Researcher: The target is an HPr family phosphocarrier from Desulfobulbus.

Target sequence: MKTCACDLVVGNRRGVHSRVATRLAGIAAEFGVVLSISRADETVDCSSILDVLALALVEGTNLTLRADGDRAEGALQAALVLLTSQDDS

Starting nanobody, numbered sequentially along the chain: QVQLVESGGGLVQAGGSLRLSCAASGSISDDYLNGWYRQAPGKQRDFLAVILNPRNTGYADSVKGRFTISRDNAKNTAYLQMNSLKVEDTAVYYCAARDISPSDYQYWGQGTQVTVSS

Predicted complex (target, then binder):
Amino acid sequence: MKTCACDLVVGNRRGVHSRVATRLAGIAAEFGVVLSISRADETVDCSSILDVLALALVEGTNLTLRADGDRAEGALQAALVLLTSQDDS
Amino acid sequence: QVQLVESGGGLVQAGGSLRLSCAASGSISDDYLNGWYRQAPGKQRDFLAVILNPRNTGYADSVKGRFTISRDNAKNTAYLQMNSLKVEDTAVYYCAARDISPSDYQYWGQGTQVTVSS
């Protein structure tokens, strides 16, 4: 089992809204990893779209993204690109 | 096309440090990920670190705290500072560049050998 993490800054002008949260959960499922977001003292599992939305992550928010699983690297990179992109369409 | 050239490998005693460089040339967008990987004999290539910019960096847990990725955009060069080296860090180290434009293609360097002796 592999584990990795990155520190990133939310780049989407609309923050982590419902479409982004849905895509993030999809990445965790596709790669078969546990993907989690931490900011300050809060950590949530990205498989829960509602828990991610409850974090209210806006553009410019610093967070840590952690991936655990055999394909953790791929999931981490896909999520990093997703979360740092300024436009979701 | 992009070419990546690693340098800075060599022989070092356990506990020592090395700094690897990865110079990129050719046609790459302004937005790309640099990554570092390693492969020991008979093992699969392992992810070590990734950088988009100084605020967007990631590490494998096995090297976090000992290895630091950085990049000088003016020189199109990524670095891997490796501290507190252990014999188990012995491997060929590869850099990668992933163009996150529509092509989404990943380029690899030729590798540089790092050998850590006890």

Modeller: All the structures and binding outcomes here are computed, and none is measured.

Researcher: How does Arg98Ser change affinity for the target?

Modeller: It probably lowers it sharply. Arg98, in the nanobody's CDR3, hydrogen-bonds to Gln77 on a target helix, and with serine there is no reliable binding pose. Serine may be too short to replace that long, polar side chain.

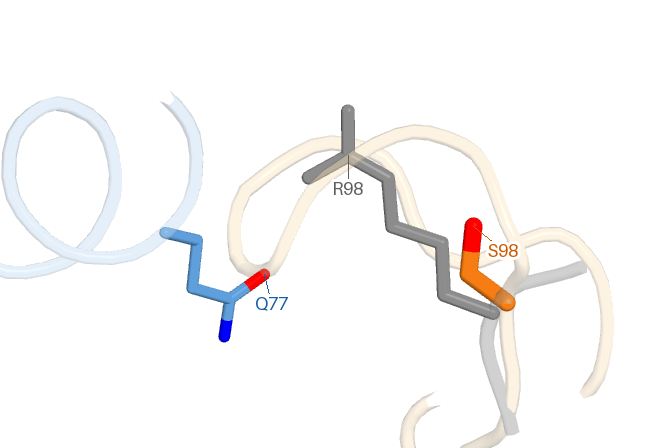
Arg98Ser near target Gln77, overlaid on the parent's pose, with the old side chain gray, the new one orange and target residues blue. These views use one predicted model apiece and draw its polar contacts as dashes; the text counts only contacts that most of the models share.

Researcher: What's the verdict on Asp99Gly?

Modeller: Favourable: predicted binding improves, and this mutant becomes the parent sequence. Neither residue at this CDR3 position keeps a steady contact with the target, so the benefit seems indirect. Removing a negative charge or freeing the loop's backbone could be responsible.

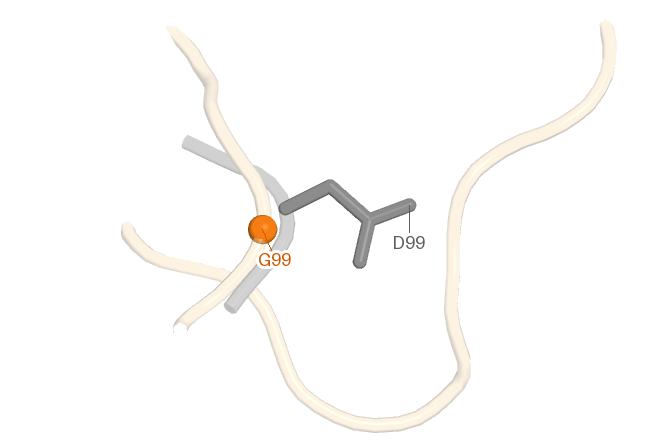
Asp99Gly, with no target residue close enough to be drawn.

Researcher: Is the Leu33Trp mutant predicted to strengthen or weaken binding?

Modeller: To weaken it greatly. Leu33, in CDR1, grazes the target's helical residues Gln77, Leu80 and Val81, whereas the tryptophan mutant has no dependable pose. The large ring may not fit against the helix.

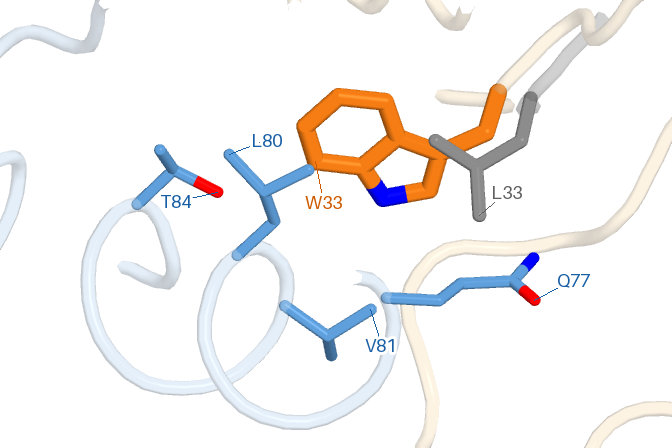
Leu33Trp with target Gln77, Leu80, Val81 and Thr84.

Researcher: Can Leu33Asn be regarded as beneficial for engaging the target?

Modeller: No, it is predicted to be very detrimental. Asparagine still brushes target Leu80 and Val81, but not Gln77. The nanobody's Val50 shifts from Gln77 to Leu80, and its Asn56 loses contact with Leu80. Asparagine is close to leucine in size but polar, so this position seems to need hydrophobic character as well as modest bulk.

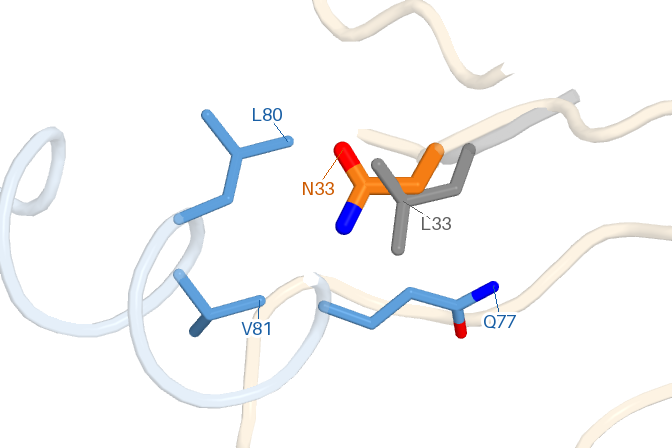
Leu33Asn with target Gln77, Leu80 and Val81.

Researcher: In what direction, if any, would Arg98Phe move binding?

Modeller: Steeply downward, by prediction. In the current parent sequence Arg98 makes only slight contact with target Gln77, yet phenylalanine leaves the binding pose uncertain. Bulk alone apparently cannot stand in for arginine.

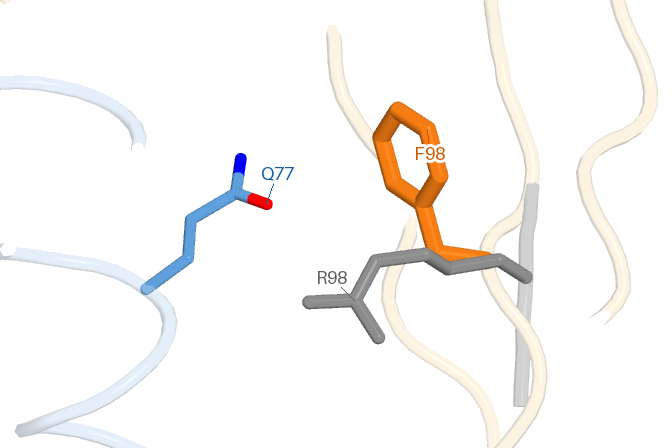
Arg98Phe near target Gln77, overlaid on the parent's pose.

Researcher: How does Leu33Glu+Gly58Met change affinity?

Modeller: It probably lowers it a great deal. Leu33 lightly touches the target helix, and Gly58, in CDR2, lightly touches Ala5 and Cys6 on a target strand. The mutant has no well-defined pose. A charge beside hydrophobic residues could be costly, as could a long side chain replacing glycine, but the two effects cannot be separated.

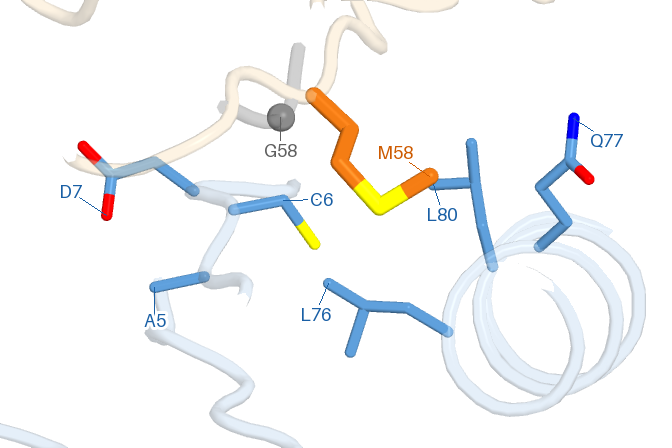
Gly58Met with target Ala5, Cys6, Asp7, Leu76, Gln77 and Leu80.

Researcher: What's the verdict on Thr57Ile?

Modeller: Unfavourable, with much weaker predicted binding. Both residues at this CDR2 position form a backbone-to-backbone hydrogen bond with target Asp7. Further along, the nanobody's Asp61 loses a hydrogen bond to target Thr3. Trading a hydroxyl for more hydrophobic bulk may disturb the strand pairing, though the contacts hardly explain so large a drop.

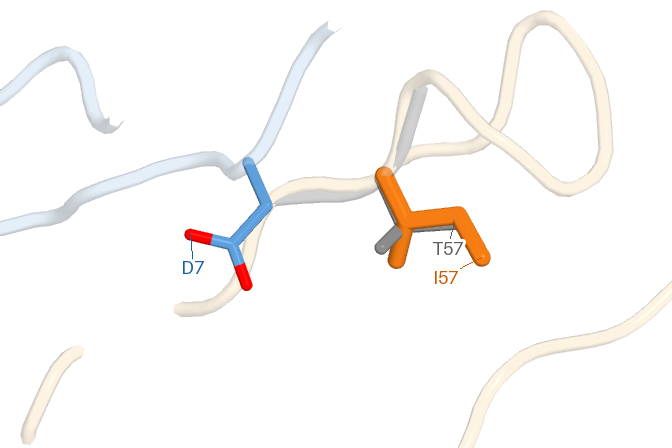
Thr57Ile with target Asp7.

Researcher: Is the Arg98His mutant predicted to strengthen or weaken binding?

Modeller: To weaken it severely. Arginine's light contact with target Gln77 gives way to a complex with no trustworthy pose. Histidine can hydrogen-bond, but it is shorter and mostly uncharged. Together with serine and phenylalanine, this suggests that arginine's reach or positive charge matters more than its sparse contacts imply.

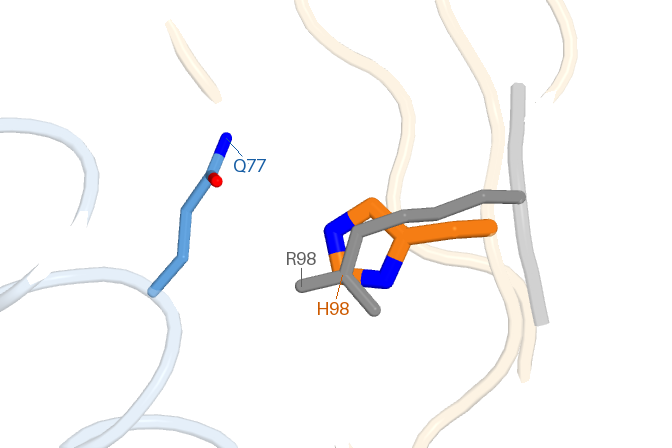
Arg98His with target Gln77.

Researcher: Can Gly58Phe be regarded as beneficial?

Modeller: No, it is expected to be highly detrimental. Glycine sits close to target Ala5 and Cys6, while phenylalanine lies against Thr22, Ala25 and Ile49, with the nanobody in a different pose. The original arrangement probably has no room for the ring.

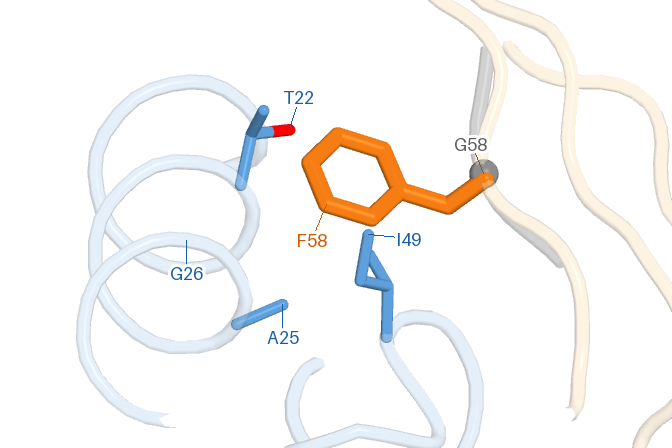
Gly58Phe with target Thr22, Ala25, Gly26 and Ile49, the parent nanobody overlaid on the mutant's pose.

Researcher: In what direction, if any, would Arg98Phe+Ile100Val move binding?

Modeller: Far downward in the prediction. In the parent sequence, Arg98 skims target Gln77 and its CDR3 neighbour Ile100 rests against Val81. The mutant yields no credible pose. Arg98Phe does the same alone, so all we learn about the smaller valine is that it offers no rescue.

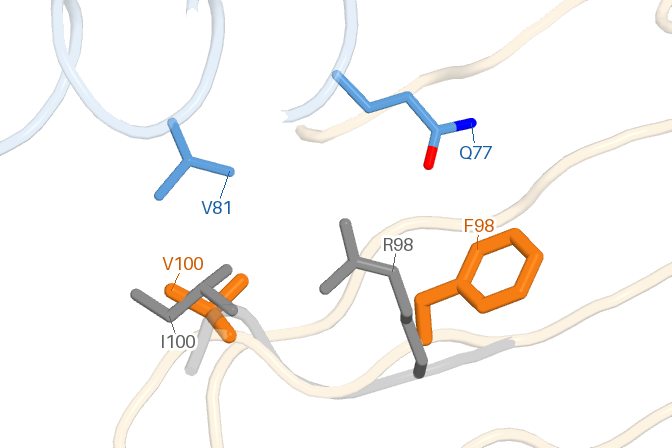
Arg98Phe+Ile100Val with target Gln77 and Val81, overlaid on the parent's pose.

Researcher: How does Asn56Ser+Asp104Ser change affinity?

Modeller: It probably raises it, and this mutant becomes the parent sequence, with Gly99 retained. Asn56, in CDR2, contacts target Leu8, Leu80 and Thr84 and hydrogen-bonds to the backbone of Val9. Serine keeps only the Leu8 contact, but the nanobody's Leu52 now settles against Thr84. Position 104, in CDR3, has no steady target contact before or after. The smaller residue at 56 may let Leu52 fit better, or losing another negative charge may help, so neither change can take the credit alone.

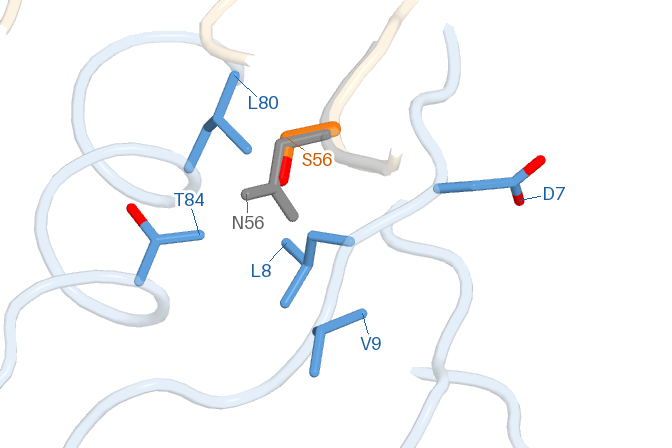
Asn56Ser with target Asp7, Leu8, Val9, Leu80 and Thr84.

Researcher: What's the verdict on Arg55Ser+Gly58Leu?

Modeller: Unfavourable: computed binding is far weaker. Arg55, in CDR2, lies against target Val9, and Gly58 is just in touch with Ala5 and Cys6. The mutant has no reliable pose. Crowding at 58 would fit the phenylalanine and methionine mutants too, but shortening residue 55 may also contribute.

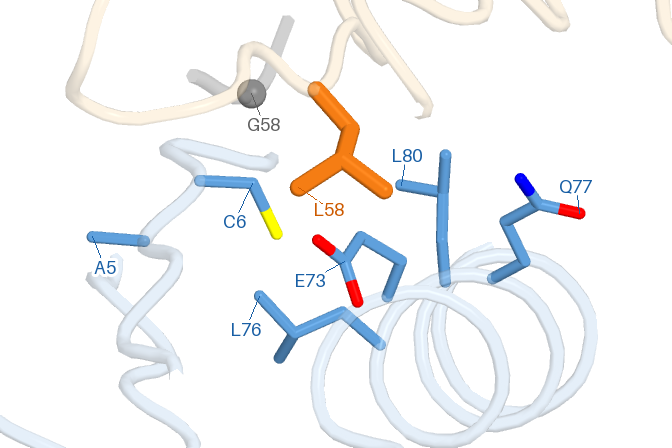
Gly58Leu with target Ala5, Cys6, Glu73, Leu76, Gln77 and Leu80.

Researcher: Is the Leu52Met+Thr57Lys mutant predicted to strengthen or weaken binding?

Modeller: Neither; predicted binding stays about the same, and the parent sequence is kept. At 52, in CDR2, methionine contacts target Val81 in place of leucine's Thr84. Lys57 preserves the backbone hydrogen bond to Asp7. A flexible hydrophobic chain may still reach the helix, and lysine may suit the acidic Asp7 better than isoleucine does, although the two changes could also be offsetting each other.

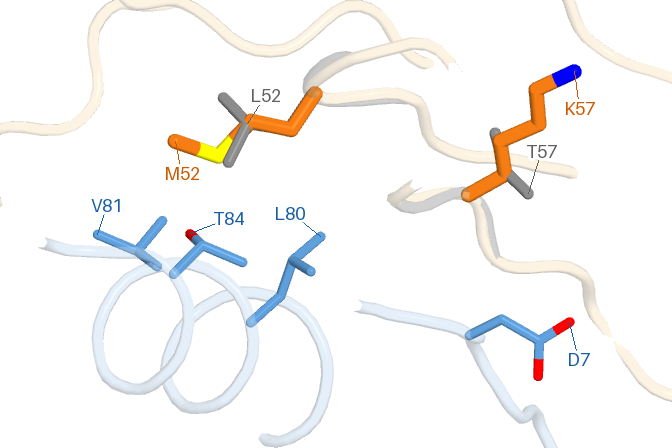
Leu52Met+Thr57Lys with target Asp7, Leu80, Val81 and Thr84.

Researcher: Can Leu52Val be regarded as beneficial?

Modeller: No, it is modelled as strongly detrimental. Residue 52 trades target Thr84 for Leu80, which the nanobody's Val50 now contacts too. Valine is shorter than leucine or methionine and branches nearer the backbone, so it may fit the helix less well despite the new contacts.

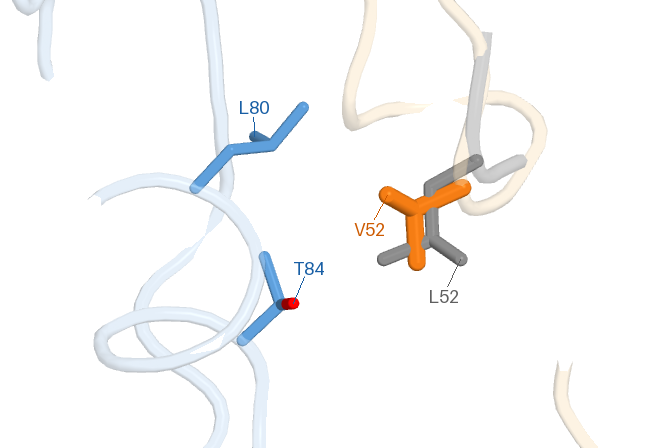
Leu52Val with target Leu80 and Thr84.

Researcher: In what direction, if any, would Leu52Val+Ser56Asn move binding?

Modeller: Sharply downward, as predicted for Leu52Val alone. Val52 again contacts target Leu80 instead of Thr84. Asn56 keeps serine's contact with Leu8 and regains both Thr84 and the hydrogen bond to the Val9 backbone. Those extra contacts apparently cannot make up for valine.

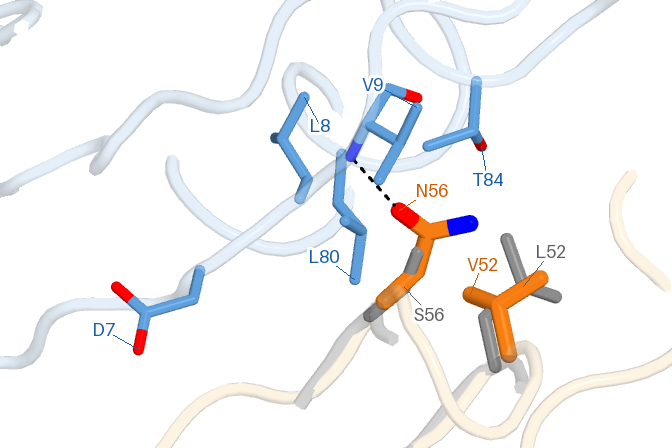
Leu52Val+Ser56Asn with target Asp7, Leu8, Val9, Leu80 and Thr84.

Researcher: How does Arg55Leu+Tyr59Leu change affinity?

Modeller: It probably lowers it. Leu55 rests on target Val9 as arginine does, and Leu59, also in CDR2, keeps tyrosine's backbone hydrogen bond to Ala5. The contacts don't explain the decline, and it cannot be assigned to either change.

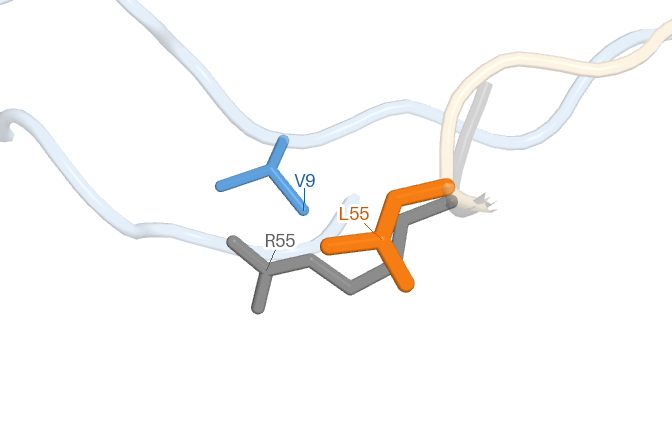
Arg55Leu with target Val9.

Researcher: Which design is best overall?

Modeller: The one carrying Asn56Ser+Asp99Gly+Asp104Ser. It is predicted to bind far better than the starting nanobody, with a confidently modelled interface.

Its sequence: QVQLVESGGGLVQAGGSLRLSCAASGSISDDYLNGWYRQAPGKQRDFLAVILNPRSTGYADSVKGRFTISRDNAKNTAYLQMNSLKVEDTAVYYCAARGISPSSYQYWGQGTQVTVSS

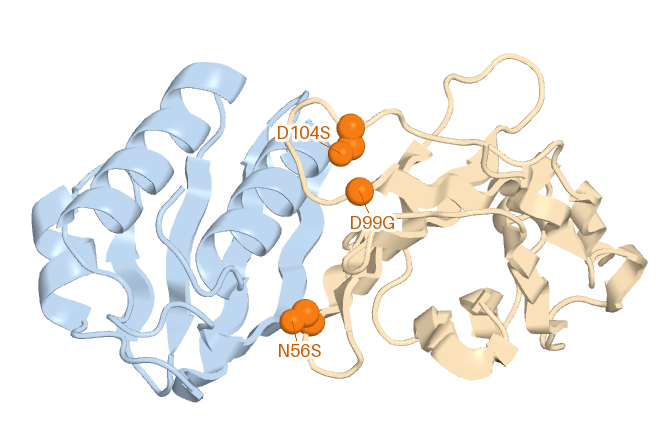
The final complex, with the target pale blue, the nanobody pale orange and the side chains that differ from the start as orange spheres.

Researcher: What does this target want from a binder?

Modeller: The predictions favor a binder that pairs with the target's strand while covering the neighbouring helix. Along the strand, the nanobody's Thr57 and Tyr59 form backbone hydrogen bonds to Asp7 and Ala5, and its Arg55 and Ser56 lie against Val9 and Leu8. Its framework Asp61 hydrogen-bonds to target Thr3 and forms a salt bridge with Arg66.

On the helix, the nanobody's Tyr37 hydrogen-bonds to Glu73 and Gln77, and its Phe47 spans Glu73 and the strand's Cys4. Its hydrophobic Val50, Leu52 and Ile100 cover Gln77, Thr84 and Val81, respectively. Positions 37, 47, 50 and 61 are never varied, so their importance rests on contacts alone.

The favored choices in the nanobody are leucine at 33, a hydrophobic chain longer than valine at 52, threonine at 57, glycine at 58 and arginine at 98. Methionine at 52 with lysine at 57 is tolerated. Glycine is favored over aspartate at 99, as are serines at 56 and 104 taken together. The predictions argue against very bulky or polar residues at 33, valine at 52, isoleucine at 57, large side chains at 58 and replacing Arg98. Residues 33, 58 and 98 only brush the target, yet every mutant that alters them is predicted to bind far more weakly.